Mutations in a minibinder against small ribosomal subunit protein uS8c

The target is small ribosomal subunit protein uS8c.

Target sequence: MINDTIADMLTRLRNAHLANKPSVVLRATRVTRNIAQLLFQEGFLSNIEPEANGMFEVSLKSSVKTFQRVSTPGVRMYVNHKELPRVLNGMGVAIISTSQGIMTEKKARALGIGGEVLCYLW

Starting binder sequence: PFNQASLIKALNEVLEKYPDDEEAEKELEKAFRRYFREAKKNPKLYPDFGGVDYSGDDDAELKAAAKKEAKKVLRVRAELRKEHQ

Here is the predicted structure of the unmutated complex.
Amino acid sequence: MINDTIADMLTRLRNAHLANKPSVVLRATRVTRNIAQLLFQEGFLSNIEPEANGMFEVSLKSSVKTFQRVSTPGVRMYVNHKELPRVLNGMGVAIISTSQGIMTEKKARALGIGGEVLCYLW
Amino acid sequence: PFNQASLIKALNEVLEKYPDDEEAEKELEKAFRRYFREAKKNPKLYPDFGGVDYSGDDDAELKAAAKKEAKKVLRVRAELRKEHQ
């Protein structure tokens, strides 16, 4: 069941941050790799190591404090492009799963498309 | 019910309404406490927030967690104000 994949990723990121670790190893799936790329592009990660043995390591930036799962298998959260969330009035980011892929709310808004809200970061 | 969408809207409203960090902290804490209480009641409906202990008999740990989260939000605001002044 893949419904824990994002939750597992966020828990590992959160635990590493709370322990003041510079990096964390994540399970490699299509979804976690896509989310990790977005986090890197948005400046929440400083590095992503190549995948090995179904795992990959990411380097954390100390500025990110909160990783919040939003949509879950039991309670899905879908929004149209007009309902795309602003996290802390733009200070954070929301990750959206759309028909065109996993992207930030900023990109989804620019494309005029909605989707499933996967998580908030701030 | 007070869910994640409600929480984010409340946080946005507090940050817009209260430019003063001391006043904002109090209101942010209230929003987080309200959210954590709902999560404690219905853990299957609320994703794990992490770092919050729901096992206690009273709300002391929820209040402590809410205060910590409110300070995190304000730290982000302070960093962005420094960069954009």

Every structure and binding verdict here is a prediction from a modeled interface, not a measurement.

With p.Gly50Trp and p.Lys72Ser, the binder's predicted affinity falls below that of the starting design, which stays as the reference (the best design so far). In the reference, binder loop residue Gly50 grazes target Arg14, and Lys72 in helix 3 lies against target Lys65. The mutant cannot be placed reliably on the target. Tryptophan may crowd the loop, or serine may be too short to reach Lys65, but the two effects cannot be separated.

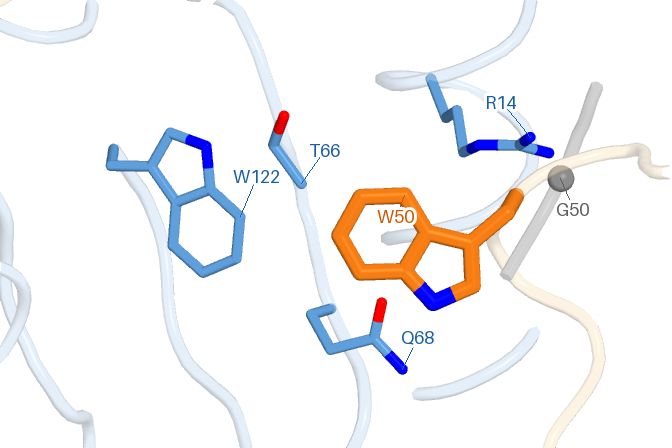
Binder p.Gly50Trp is shown with the old side chain in gray, the new one in orange, and target Arg14, Thr66, Gln68 and Trp122 in blue. These views use one predicted model apiece and draw its polar contacts as dashes; the text counts only contacts that most of the models share.

The p.Phe49Leu mutant is compared with the reference, and its predicted binding is judged worse. The binder's Phe49 rests on target Gln68, whereas leucine gives no dependable binding arrangement. Since leucine is also hydrophobic, the size or flat face of the ring probably matters.

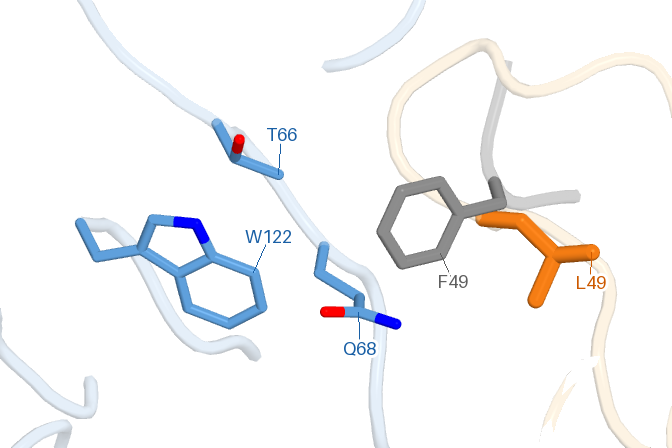
Binder p.Phe49Leu is shown with target Thr66, Gln68 and Trp122.

The mutant carrying p.Asn12Glu and p.Glu69Asp underperforms the reference in modeled binding. Asn12, in binder helix 1, hydrogen bonds to the backbone of target Arg86, Leu88 and Asn89, while Glu69 in helix 3 only brushes target Thr66. The mutant's placement is uncertain. Glutamate cannot donate hydrogen bonds as an amide does, which makes position 12 the likelier cause, though it is not isolated here.

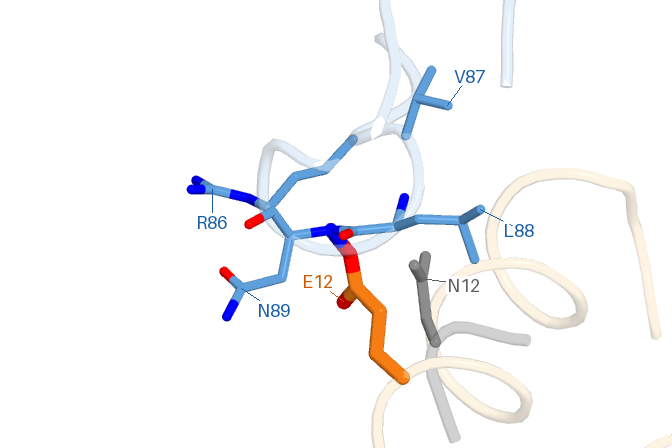
Binder p.Asn12Glu is shown with target Arg86, Val87, Leu88 and Asn89.

With p.Asn12Val alone, the expected affinity drops, and no trustworthy complex emerges. Valine has no polar side-chain atoms to replace the bonds from asparagine to the target backbone, which suggests that those bonds help locate helix 1.

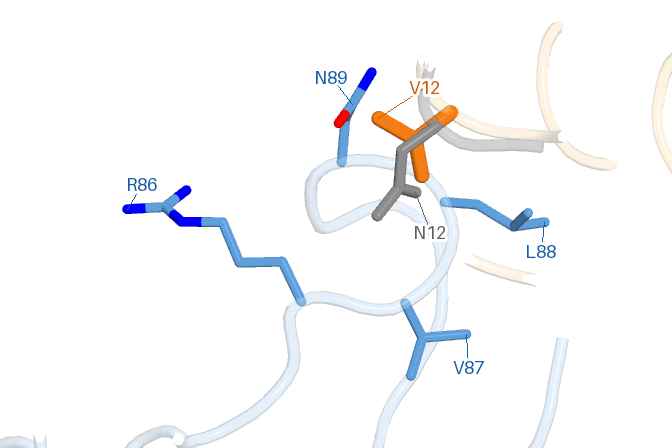
Binder p.Asn12Val, laid onto the earlier design's pose, is shown with target Arg86, Val87, Leu88 and Asn89.

Set against the reference, p.Phe49Gln is predicted to bind worse. The ring that met target Gln68 is gone, and the model again finds no convincing placement. A flexible polar side chain apparently cannot stand in for phenylalanine either.

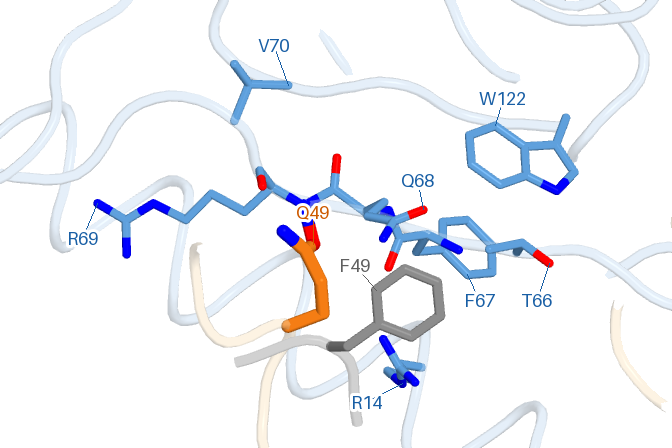
Binder p.Phe49Gln is shown with target Arg14, Thr66 through Val70, and Trp122.

The p.Ala5Ile mutant far outperforms the reference in predicted binding. Ala5, in binder helix 1, hardly reaches target Met77. Isoleucine packs against it, and binder Asn3 and Gln4 now meet that methionine too. The larger hydrophobic side chain probably fills a gap and seats the start of the helix more closely. This mutant becomes the reference.

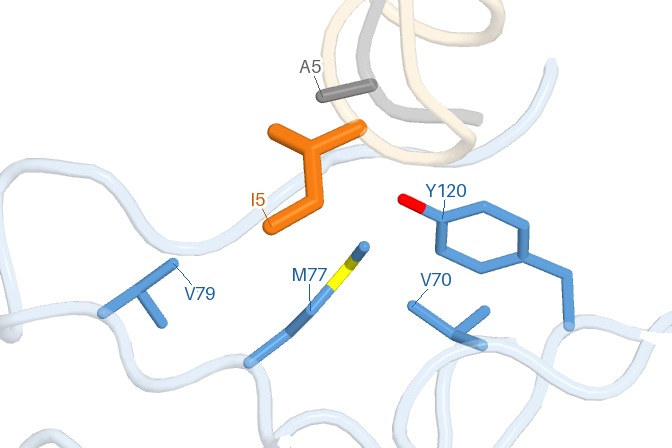
Binder p.Ala5Ile is shown with target Val70, Met77, Val79 and Tyr120.

With p.Gln4Phe, p.Ile8Leu and p.Leu11Met, all in helix 1, the computed affinity falls sharply. Binder Gln4 hydrogen bonds to the backbone of target Val70. Phenylalanine loses that bond and the contact with target Met77, lying instead against Gln68, Val70, Tyr120 and Trp122. Binder Leu8 trades target Trp122 for Pro85, Met11 adds target Trp122 to its Leu88 contact, and binder Pro47 leaves target Arg69. The new packing may reflect a shifted helix rather than a better fit, but no single mutation can be blamed.

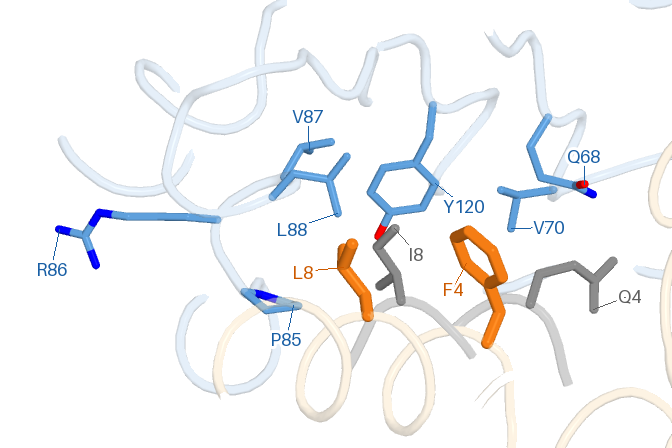
Binder p.Gln4Phe and p.Ile8Leu are shown with target Gln68, Val70, Pro85, Val87 and Tyr120.

The mutant with p.Val76Ile and p.Leu80Tyr is weighed against the reference, and its predicted binding is better. In binder helix 3, Val76 touches target Met91 and Trp122, and isoleucine extends this to Lys65 and Leu88. Binder Tyr80 lies on target Met91, as leucine did. Broader packing at position 76 is a plausible reason, though tyrosine may contribute. Both mutations are carried forward.

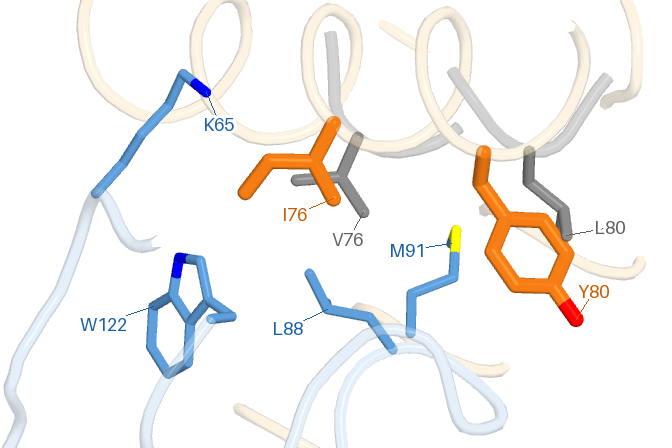
Binder p.Val76Ile and p.Leu80Tyr are shown with target Lys65, Leu88, Met91 and Trp122.

The p.Glu16Lys and p.Phe49Ser mutant trails the reference in modeled binding. Binder position 16 only skims target Asn89 with either charge, while Ser49 gives up target Gln68 and finds no lasting partner. Binder Ile76 also loses target Met91, and binder Glu79 loses a salt bridge to target Lys65. Given the single mutants at position 49, the missing ring is the stronger suspect.

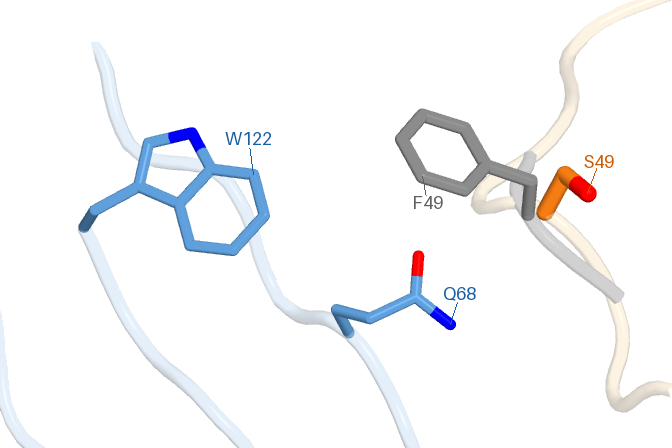
Binder p.Phe49Ser is shown with target Gln68 and Trp122.

With p.Ile5Val and p.Arg77Met, the predicted affinity declines. The shorter Val5 loses target Met77 and only grazes Val70 and Tyr120, while binder position 77 stays against target Met91. Helix 3 gains contact with target Val64, but its Ile76 leaves target Lys65 and Met91, and its Glu79 salt bridge breaks. Valine may be too small at position 5, although the changes along helix 3 could matter as well.

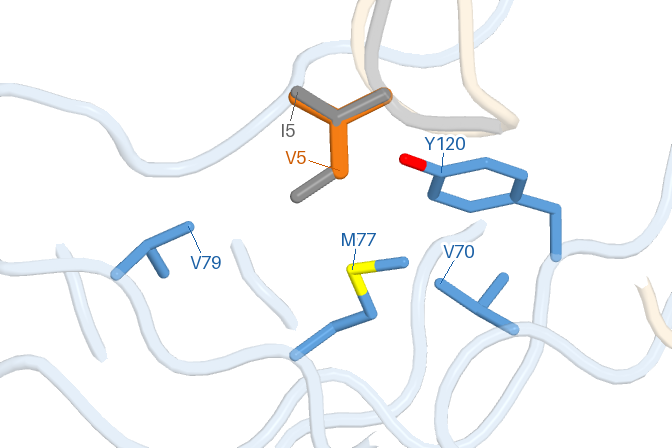
Binder p.Ile5Val is shown with target Val70, Met77, Val79 and Tyr120.

The mutant combining p.Ile8Leu, p.Arg75Glu and p.Ile76Val is judged better than the reference in computed binding. Binder Leu8 keeps the contacts with target Val87, Tyr120 and Trp122 and adds Pro85. Binder Arg75 scarcely meets the like-charged target Lys65, whereas Glu75 forms a salt bridge with it, replacing the one from binder Glu79. Position 76 returns to valine, keeping target Lys65, Leu88 and Trp122 but not Met91. Nearby, binder Leu11 gains target Trp122 as binder Phe32 loses it. Charge pairing is an attractive explanation, but it is not tested alone. All three mutations enter the reference, so Leu8, earlier part of a losing set, is at least tolerated.

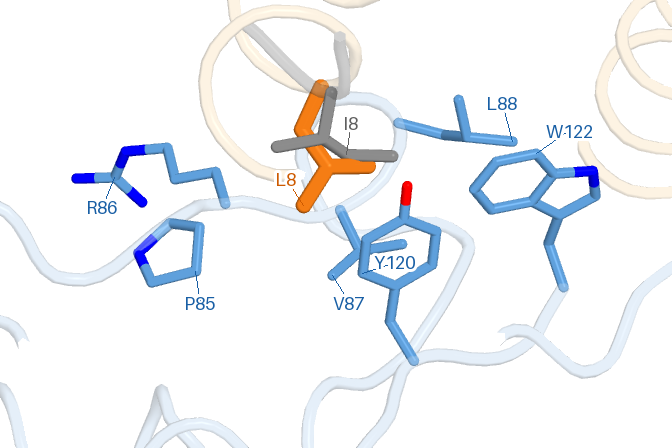
Binder p.Ile8Leu is shown with target Pro85, Val87, Tyr120 and Trp122.

The p.Asn3Val mutant underperforms the reference in predicted binding. Asn3, just before binder helix 1, leans on target Met77, while valine makes no persistent contact. Binder Gln4 also loses its hydrogen bonds to target Val70 and Tyr120, and Leu8 leaves target Pro85. Asparagine often caps the start of a helix, so it may be holding its neighbors in position.

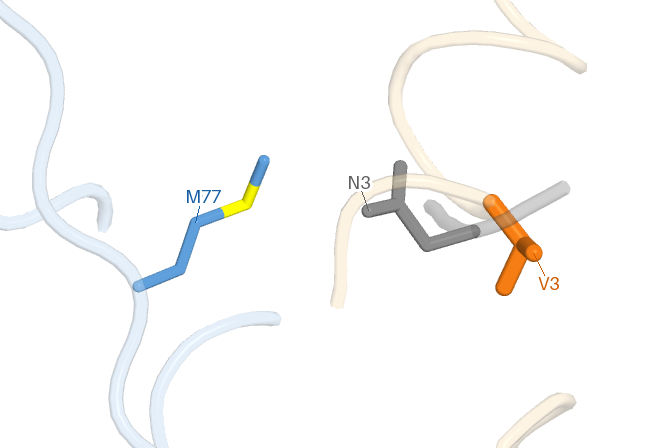
Binder p.Asn3Val is shown with target Met77.

With p.Ile5Leu and p.Gly50Ala, the expected affinity stays about where it was, and the reference is kept. Binder Ile5 by now sits on target Pro85 and Val117, and leucine meets Val70, Met77 and Pro85 instead. Binder position 50 remains at the fringe of target Leu18 and Gln68. The hydrophobic patch seems to accept either isomer, and the loop an added methyl group.

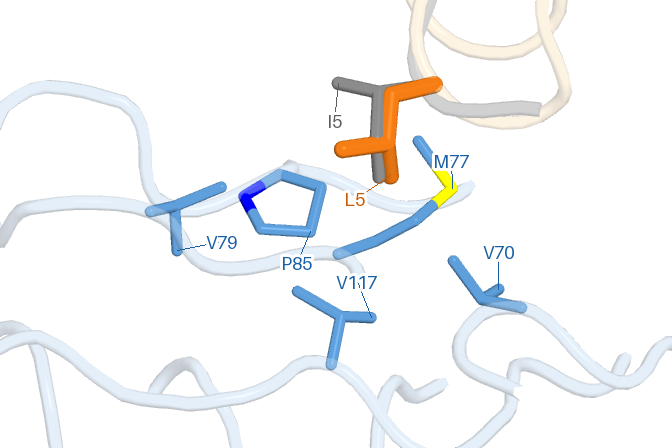
Binder p.Ile5Leu is shown with target Val70, Met77, Val79, Pro85 and Val117.

Compared with the reference, the mutant carrying p.Asn12Tyr, p.Phe49Thr and p.Arg77Ile is predicted to bind far worse. It removes the Asn12 amide that bonds to the target backbone, the Phe49 ring now lying on target Thr66, Gln68 and Trp122, and the arginine resting on target Met91. No reliable complex remains to inspect, but changing two sensitive positions together probably explains much of the loss.

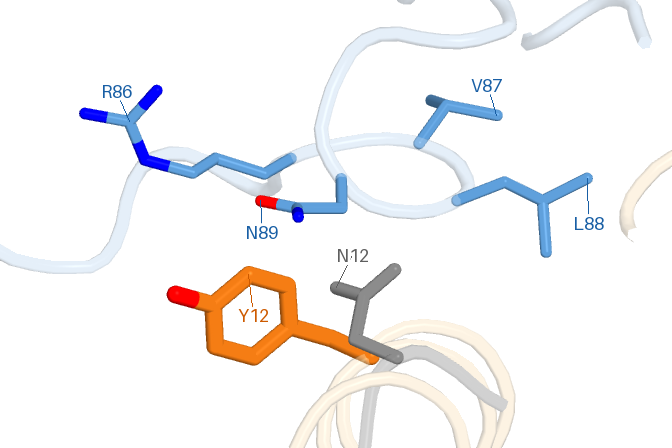
Binder p.Asn12Tyr is shown with target Arg86, Val87, Leu88 and Asn89.

The p.Asn12Glu and p.Glu75Tyr mutant falls short of the reference in modeled binding. Binder Glu12 touches target Arg86 and Asn89 but makes none of asparagine's hydrogen bonds. Binder Tyr75 lies on target Ser63 and Lys65 without the salt bridge. Binder Gln4 rearranges its hydrogen bonds, and binder Asp48 loses a salt bridge to target Arg14. Simple packing appears to be a poor substitute for these polar pairings, though each mutation's share is unknown.

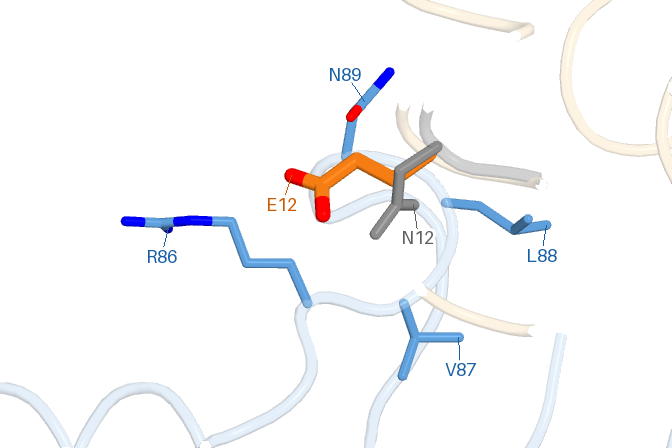
Binder p.Asn12Glu is shown beside target Arg86 through Asn89.

With p.Asp48Thr, the predicted affinity is about unchanged, and the reference stands. Threonine in this binder loop loses the packing and salt bridge with target Arg14 but keeps the hydrogen bond from its backbone to target Gln68. Elsewhere, binder Gln4 gains target Met77 and binder Leu8 loses target Trp122. This salt bridge seems dispensable, perhaps because water competes well for the charges.

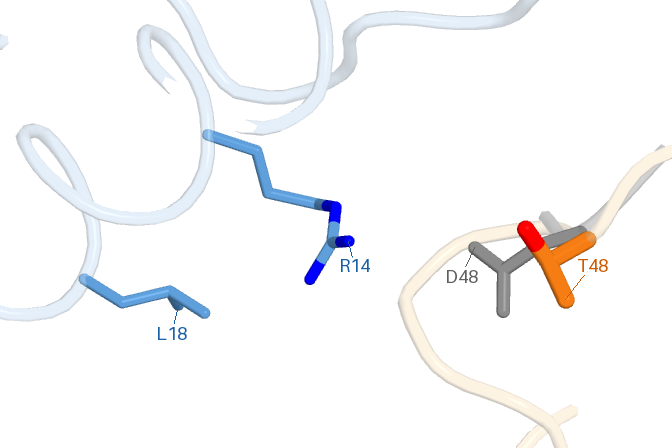
Binder p.Asp48Thr is shown with target Arg14 and Leu18.

The best design overall carries p.Ala5Ile, p.Ile8Leu, p.Arg75Glu and p.Leu80Tyr. It has a confidently modeled interface and is predicted to bind far better than the start.

Final binder sequence: PFNQISLLKALNEVLEKYPDDEEAEKELEKAFRRYFREAKKNPKLYPDFGGVDYSGDDDAELKAAAKKEAKKVLEVRAEYRKEHQ

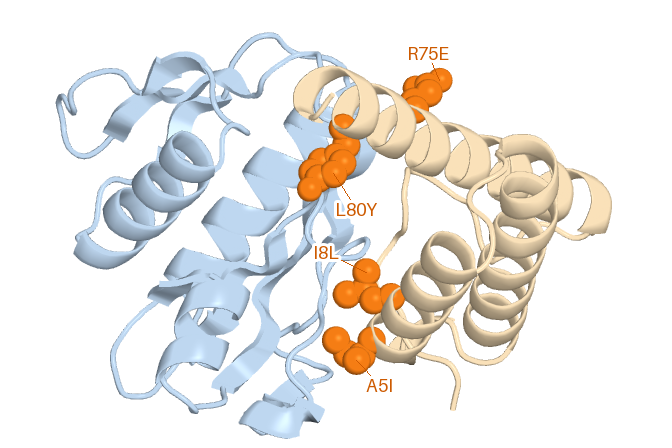
The whole final complex is shown with the target in pale blue, the binder in pale orange, and side chains that differ from the start as orange spheres.

Against this target, the predictions favor hydrophobic packing held in place by hydrogen bonds to the target backbone. On binder helix 1, that means isoleucine or probably leucine at position 5, facing the patch around target Met77 and Pro85, and aliphatic residues at 8, 11 and 15 covering target Val87, Leu88, Tyr120 and Trp122. It also means keeping binder Asn12 for the backbone of target Arg86, Leu88 and Asn89, along with binder Asn3 and probably Gln4.

In the binder loop, the predictions favor the Phe49 ring against target Gln68, while position 48 accepts threonine. On helix 3, they favor valine or isoleucine at 76, Tyr80 against target Met91, and Glu75 opposite target Lys65, although these preferences rest on combined mutations. They argue against a small side chain at binder position 5, replacing either Asn3 or Asn12, removing the ring at 49, and trading hydrogen bonds to the target backbone for extra bulk.